User: How does this starting minibinder sit on its target, a YmfL family putative regulatory protein from Vibrio parahaemolyticus?

Target: IMLVKFDSKKEVVKEIIKKTKGGRGTLAGAIGMSETTFNNKLYERNGCRFFDDEDLEAMEIHAGTYFLAQYRAGQRGGLFVPMAEFELDAEELSEIQIKEMAALGEANVEICRALADDQMID

Starting design: MKVEIDILEIDSIDIEIIDDNGKKYLMQLKLDPELLAQAKEIISKQAGVAADIAKEAKTPKEAILRVNKAVKPYGLKVPQVSDDLGLSVEELNN

Predicted starting complex, target first:
């Protein structure tokens, strides 16, 4: 039972800022804007529209995070799993599938135990 | 009037004020670099103070002025504030 981590792209950017070495000034510089313009886009002030997709993708790449990808996957009821973190052959992919099934099984067992405990008298 | 507080770096507080028409105003507070060693405690405490004070104000301009007065003794400067309220960064930081 997994919840969507981000409620909006605004929350995605806030989390990217928290993960960026050097903070928001460094992030703004990396995507070619002043910190003042960055803040205006983040909070949609002074006639500024929120960041476009190109800016968001650049932020994500600079910070080395997958928060935007996770947000978009979550909007469609899915999960994002980065392939680059596996650096795997076919045998390792099968092992990951087995681990994912086992994790789901463990979550189901925990749910079943909670329901059984709730039903136990004494 | 709605008020949102964001702490995105250890040394700063963003205050977003949204009036009843949905217009947005920003006040950024940033800790004096000389106080960086104490930043975590100062930012956490003053974010709560700023939120309480801003919620009691009737207008965004009043909120910003009252917050600035309350947090200034704790070493917070204002590098950015909405300029369509007739407020200047220079005056707030004096």
């Amino acid at each position: 039972i997994m919840l969507v981590k981000f409620d909006s792209k605004k929350e995605v950017v806030k989390e990217i800022i928290k993960k960026t070495k050097g903070g928001r000034g460094t992030l703004a510089g990396a995507i070619g804007m002043s910190e003042t313009t960055f803040n205006n886009k983040l909070y949609e002030r002074n006639g500024c529209r929120f960041f476009d997709d190109e800016d968001l993708e650049a932020m994500e790449i600079h910070a080395g995070t997958y928060f935007l990808a996770q947000y978009r996957a979550g909007q469609r009821g899915g999960l994002f799993v980065p392939m680059a973190e596996f650096e795997l052959d076919a045998e390792e992919l099968s092992e990951i599938q087995i681990k994912e099934m086992a994790a789901l099984g463990e979550a189901n067992v925990e749910i079943c135990r909670a329901l059984a405990d709730d039903q136990m008298i004494d | 009037m709605k008020v949102e507080i964001d702490i995105l770096e250890i040394d700063s507080i963003d205050i977003e004020i949204i009036d009843d028409n949905g217009k947005k105003y920003l006040m950024q507070l940033k800790l004096d670099p000389e106080l960086l060693a104490q930043a975590k405690e100062i930012i956490s405490k003053q974010a709560g103070v700023a939120a309480d004070i801003a919620k009691e104000a009737k207008t965004p301009k009043e909120a910003i002025l009252r917050v600035n007065k309350a947090v200034k003794p704790y070493g917070l400067k204002v590098p950015q504030v909405s300029d369509d309220l007739g407020l200047s960064v220079e005056e707030l930081n004096n």

Model: The structures and effects described here all come from computational predictions of the interface, not from measurements. The binder lays three strands and nearby loops against a positively charged, largely helical surface. Its E4 and E16 form salt bridges with target K10, D6 with target K14, and E9 and D14 with target R24. Binder L8 rests against target K14 and I17, while D6, D14, E16 and L26 surround target Y43.

User: What happens with K to R at position 24, L to A at 26 and Q to R at 28?

Model: On the third strand, K24 pairs with target E44, L26 leans on target Y43, and Q28 grazes target R24, E35 and N39. This variant is expected to be a weaker binder, and has no reliable placement. Lost packing or added positive charge could be responsible.

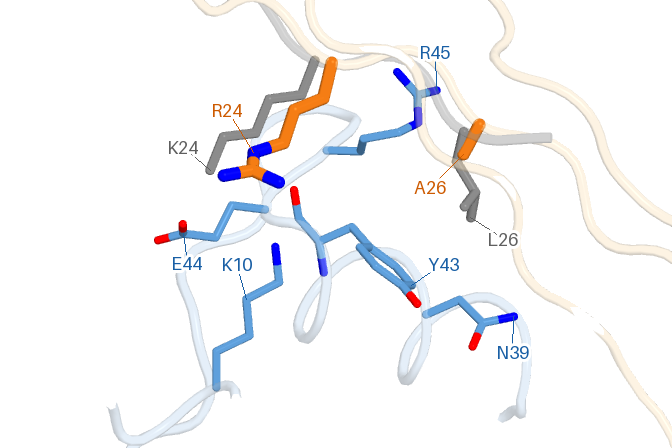
L to A at 26 and K to R at 24, overlaid on the parent pose near target Y43, E44 and R45, with old side chains gray, new ones orange and target residues blue. Only one of the repeated predictions is pictured each time, with dashes for its possible hydrogen bonds; the text counts only contacts that most of the models share.

User: What about E to D at position 4, I to Y at 7 and E to V at 16?

Model: E4 and E16 both pair with target K10, E16 also contacts target Y43, and I7 brushes target K18. The result is expected to bind more weakly, with no dependable pose. Shortening one acid and removing another may leave target K10 poorly matched.

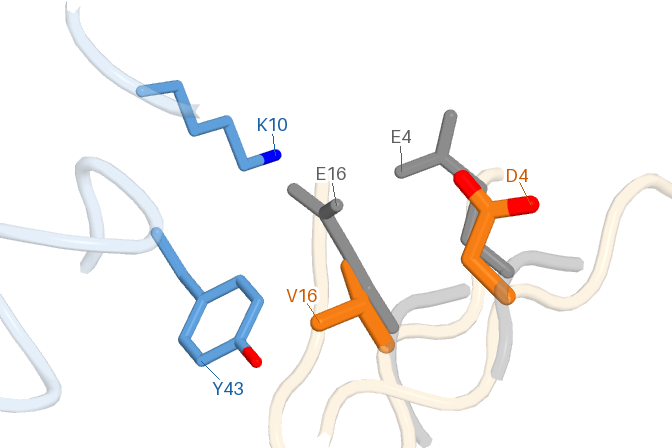
E to V at 16 and E to D at 4, overlaid on the parent pose beside target K10 and Y43.

User: And E to L at position 16, D to Y at 83 and D to E at 84?

Model: E16 contacts target K10 and Y43, while both loop aspartates skim target R45. Predicted binding is about the same, so the parent sequence stays. L16 keeps the Y43 contact, Y83 finds no lasting partner, and E84 pairs with target R45, perhaps offsetting the lost K10 bridge.

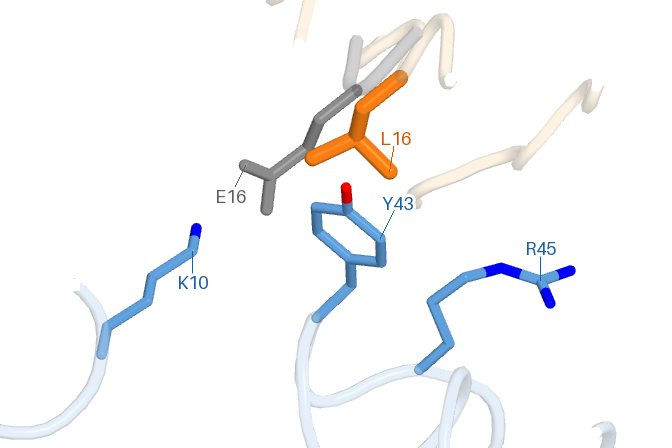
E to L at 16, with target K10, Y43 and R45.

User: How about D to S at position 6, D to E at 14 and D to T at 84?

Model: D6 and D14 pair with target K14 and R24 respectively, and both hydrogen-bond to target Y43. D84 only grazes target R45. A weaker binder is expected, and its placement is uncertain. The polar network around Y43 may need short acids, though the edits cannot be separated.

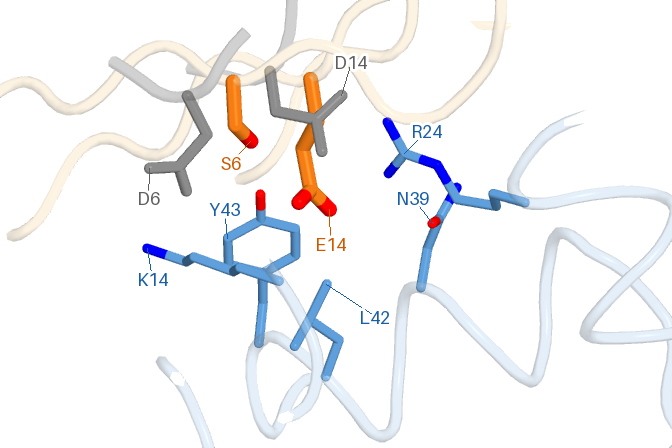
D to E at 14 and D to S at 6, overlaid on the parent pose near target K14, R24 and Y43.

User: What does L to Y at position 26 do?

Model: L26 lies against target Y43. This variant is expected to be a much stronger binder and becomes the parent sequence. Y26 rests on target R45, while binder S82 loses its hydrogen bond to that arginine. An aromatic ring offers a broad surface for arginine's flat, charged end, which may explain the gain.

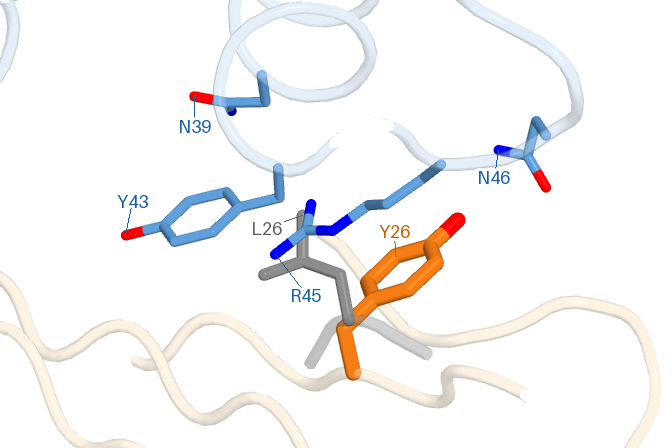
L to Y at 26, with target N39, Y43, R45 and N46.

User: And E to K at position 16?

Model: E16 forms a salt bridge with target K10. With lysine there, a much weaker binder is expected, and no trustworthy pose emerges. Reversing the charge probably turns attraction into repulsion.

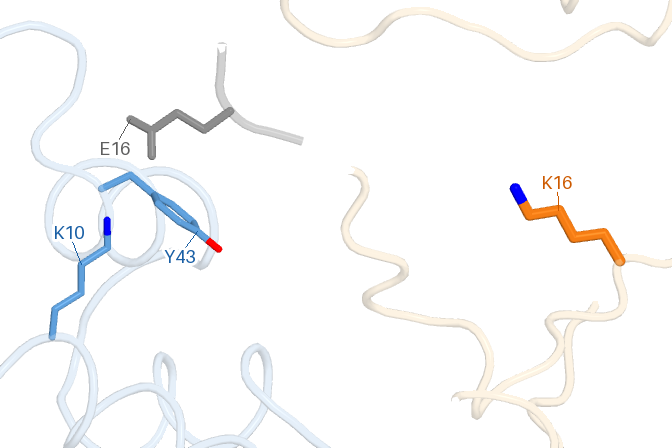
E to K at 16, overlaid on the parent pose beside target K10 and Y43.

User: What about D to S at position 14, Y to Q at 26 and Q to I at 80?

Model: D14 links target R24 and Y43, Y26 lies against target R45, and Q80 hydrogen-bonds to target N39. Predicted binding is much weaker, without a reliable pose. An acid, a ring and a polar group disappear together, so any of them could matter.

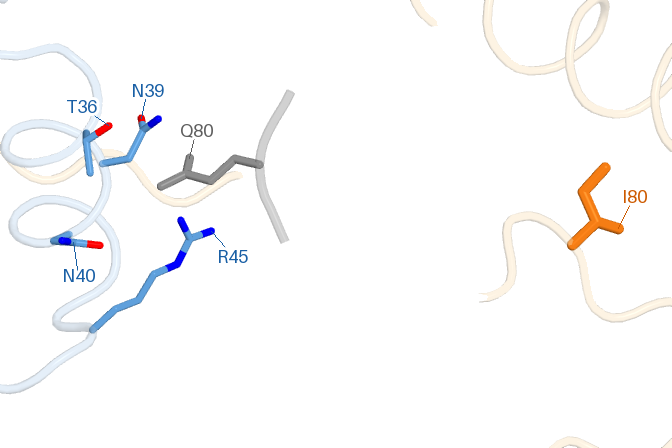
Q to I at 80, overlaid on the parent pose near target T36, N39, N40 and R45.

User: What comes of D to N at position 6?

Model: D6, on the first strand, pairs with target K14 and hydrogen-bonds to target Y43. The variant is expected to be a weaker binder. N6 still touches and hydrogen-bonds to K14, but loses the salt bridge and the Y43 bond, even as binder E4 picks up K14. Asparagine is nearly the same size, so the charge probably matters.

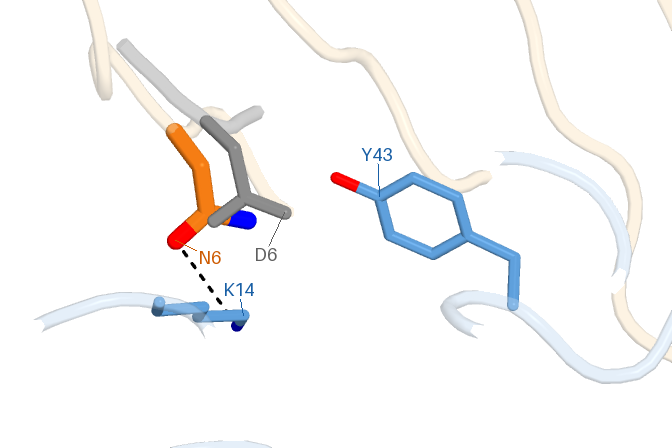
D to N at 6, with target K14 and Y43.

User: And Q to R at position 80?

Model: Q80 reaches from a loop to hydrogen-bond with target N39. This edit is expected to give a much weaker binder, whose placement is unreliable. A long, positive side chain may be unwelcome near target R45.

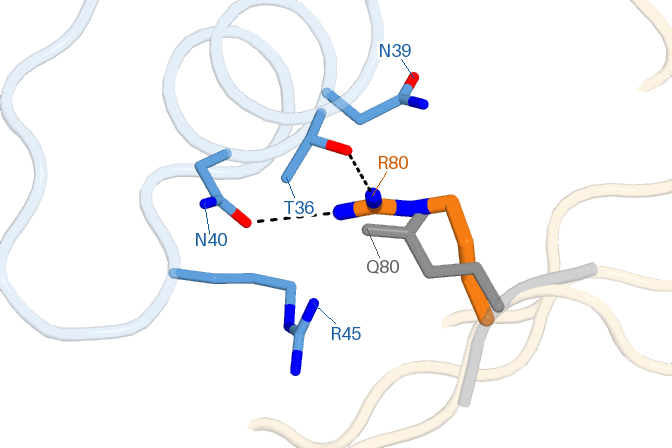
Q to R at 80, with target T36, N39, N40 and R45.

User: How about A to L at position 63?

Model: A63, in the second helix, has no lasting contact with the target. The variant is expected to be a stronger binder and becomes the parent sequence. L63 also stays off the target. Elsewhere, E4 gains target K14 and L8 gains target K18, while D6 loses its bond to target Y43. Similar shifts accompany asparagine at 6, so the contacts do not explain the gain.

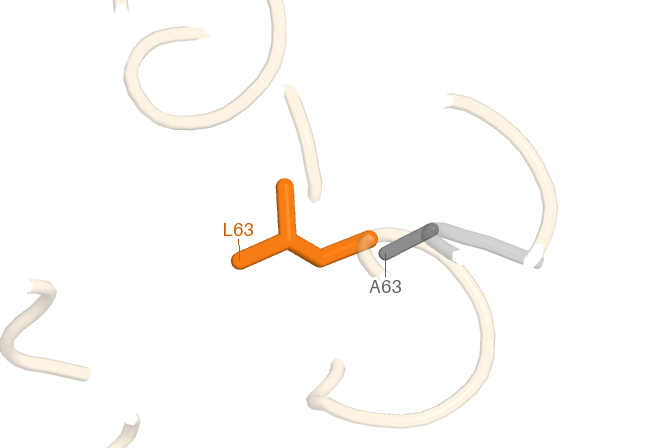
A to L at 63, with no target residue close enough to draw.

User: And Q to R at position 46?

Model: Q46, in the first helix, makes no regular contact with the target. Weaker binding is expected. R46 finds no partner either, while Y26 trades contact with target N39 for a hydrogen bond to target N40. Added positive charge might hurt, but the contacts give no clear reason.

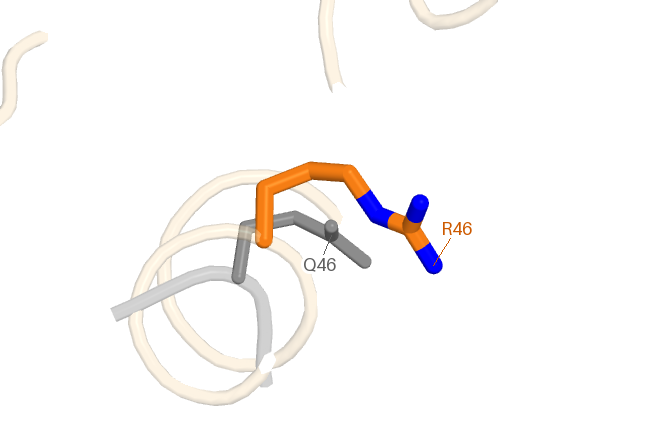
Q to R at 46, with no target residue close enough to draw.

User: What about Q to E at position 28, L to K at 36 and Q to N at 80?

Model: Q28 grazes target R24, E35 and N39, L36 is off the interface, and Q80 contacts target T36, N39 and N40. Together the edits are expected to make a stronger binder, and this becomes the parent sequence.

The pose shifts. E28 hydrogen-bonds to target N39 and pairs with target R45, N80 only brushes R45, and K36 stays clear. Binder E16 switches from target K10 to R45, E4 regains K10, and D6 regains target Y43. Acids around R45 plausibly help, though no edit is isolated.

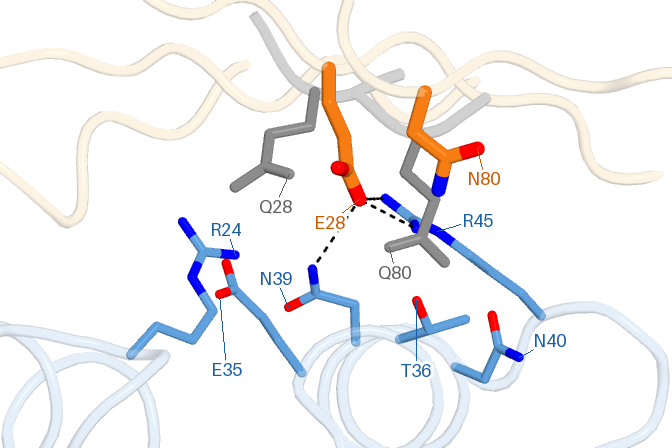
Q to N at 80 and Q to E at 28, near target R24, N39, N40 and R45.

User: What does D to Q at position 14 do?

Model: D14, on the second strand, pairs with target R24 and hydrogen-bonds to target Y43. A much weaker binder is expected. Q14 still touches Y43 but bonds to target R45 instead, while binder E28 takes up R24 and releases target N39. A longer, neutral side chain seems unable to hold the network together.

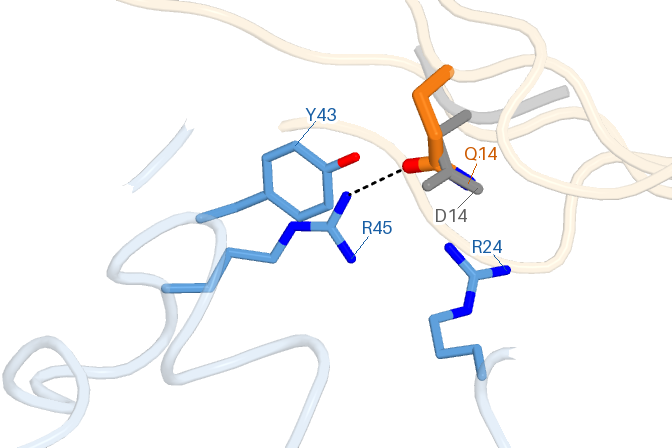
D to Q at 14, with target R24, Y43 and R45.

User: And D to K at position 6?

Model: D6 contacts target K14 and Y43. The variant is expected to be a much weaker binder, and its position on the target is uncertain. Lysine facing lysine probably adds repulsion to the loss of the salt bridge.

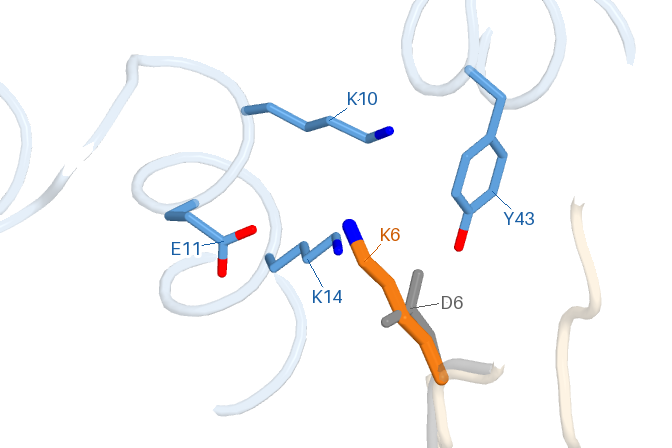
D to K at 6, overlaid on the parent pose near target K10, K14 and Y43.

User: How about E to W at position 16?

Model: E16 now rests on target Y43 and pairs with target R45. Predicted binding falls sharply. W16 keeps the Y43 contact but loses the salt bridge, and hydrogen bonds from binder D6, K24 and E28 disappear. Since leucine is tolerated in an earlier combination, tryptophan's bulk may matter alongside the missing charge.

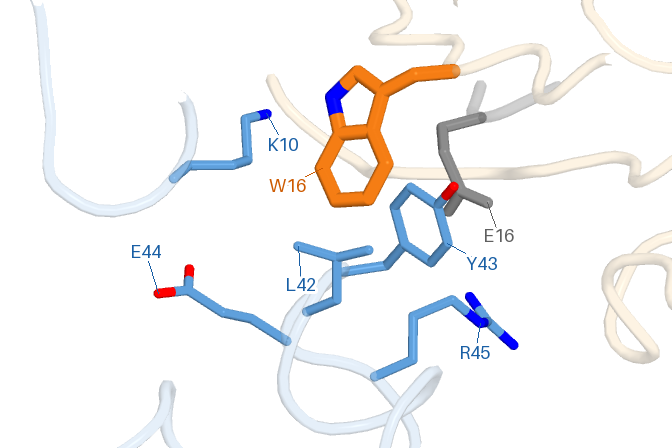
E to W at 16, with target K10, Y43 and R45.

User: What about E to I at position 16, Y to T at 26 and E to Y at 28?

Model: All three original residues contact target R45, with E16 also touching target Y43 and E28 bonding to target N39. This combination is expected to be a much weaker binder. I16 keeps Y43, T26 hydrogen-bonds to R45, and Y28 turns to target R24 and E35. Binder D84 pairs with R45, but apparently cannot replace the acids and ring.

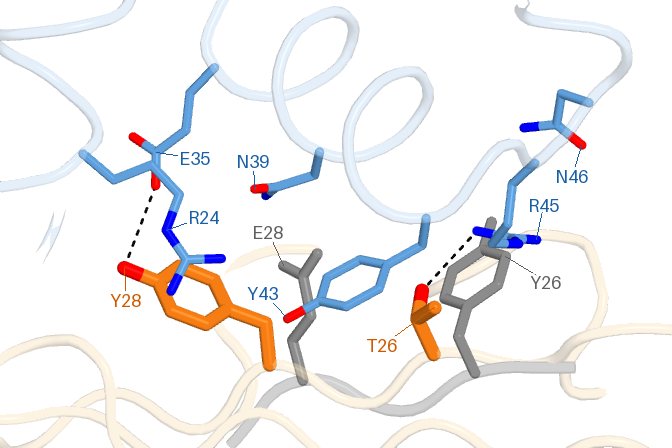
E to Y at 28 and Y to T at 26, near target R24, E35, N39 and R45.

User: And E to R at position 4, E to D at 9 and E to S at 16?

Model: E4 pairs with target K10 and K14, E9 lies along target I17, G23 and R24, and E16 contacts target Y43 and R45. Much weaker binding is expected, in a different pose. R4 pairs with target E11 and E15 but sits near the positive K14 and K18. D9 keeps target R24 but approaches the negative E35, and S16 bonds to target K14. The altered charge pattern probably unsettles the fit.

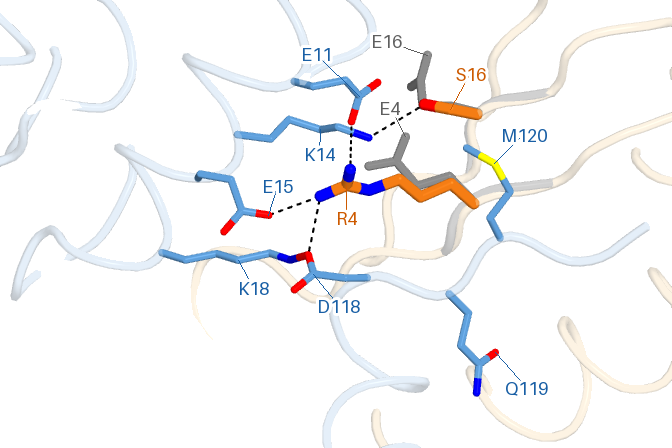
E to R at 4 and E to S at 16, with the old binder overlaid on the new pose near target E11, K14, E15 and K18.

User: Which design comes out best overall?

Model: It carries L to Y at position 26, Q to E at 28, L to K at 36, A to L at 63 and Q to N at 80. It is expected to be a much stronger binder than the start, with a confidently predicted interface.

Final design: MKVEIDILEIDSIDIEIIDDNGKKYYMELKLDPELKAQAKEIISKQAGVAADIAKEAKTPKELILRVNKAVKPYGLKVPNVSDDLGLSVEELNN

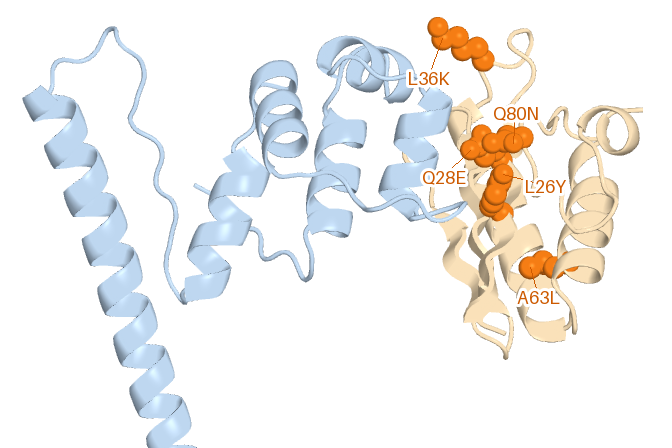
The final complex, with the target pale blue, the binder pale orange and side chains that differ from the start as orange spheres.

User: What does this target want from a binder?

Model: The predictions favor acids facing its lysines and arginines: binder E4 and D6 at target K10 and K14, E9 and D14 at target R24, and E16 and E28 at target R45. Single edits support aspartate at 6 and 14, where it also bonds to target Y43, and tyrosine at 26 against R45. Binder L8 supplies nonpolar contact with target I17, although it is never varied. Leucine at 63 is favored for unclear reasons.

The predictions disfavor neutralizing positions 6 or 14, placing tryptophan at 16, and adding positive charge at 6, 16, 46 or 80.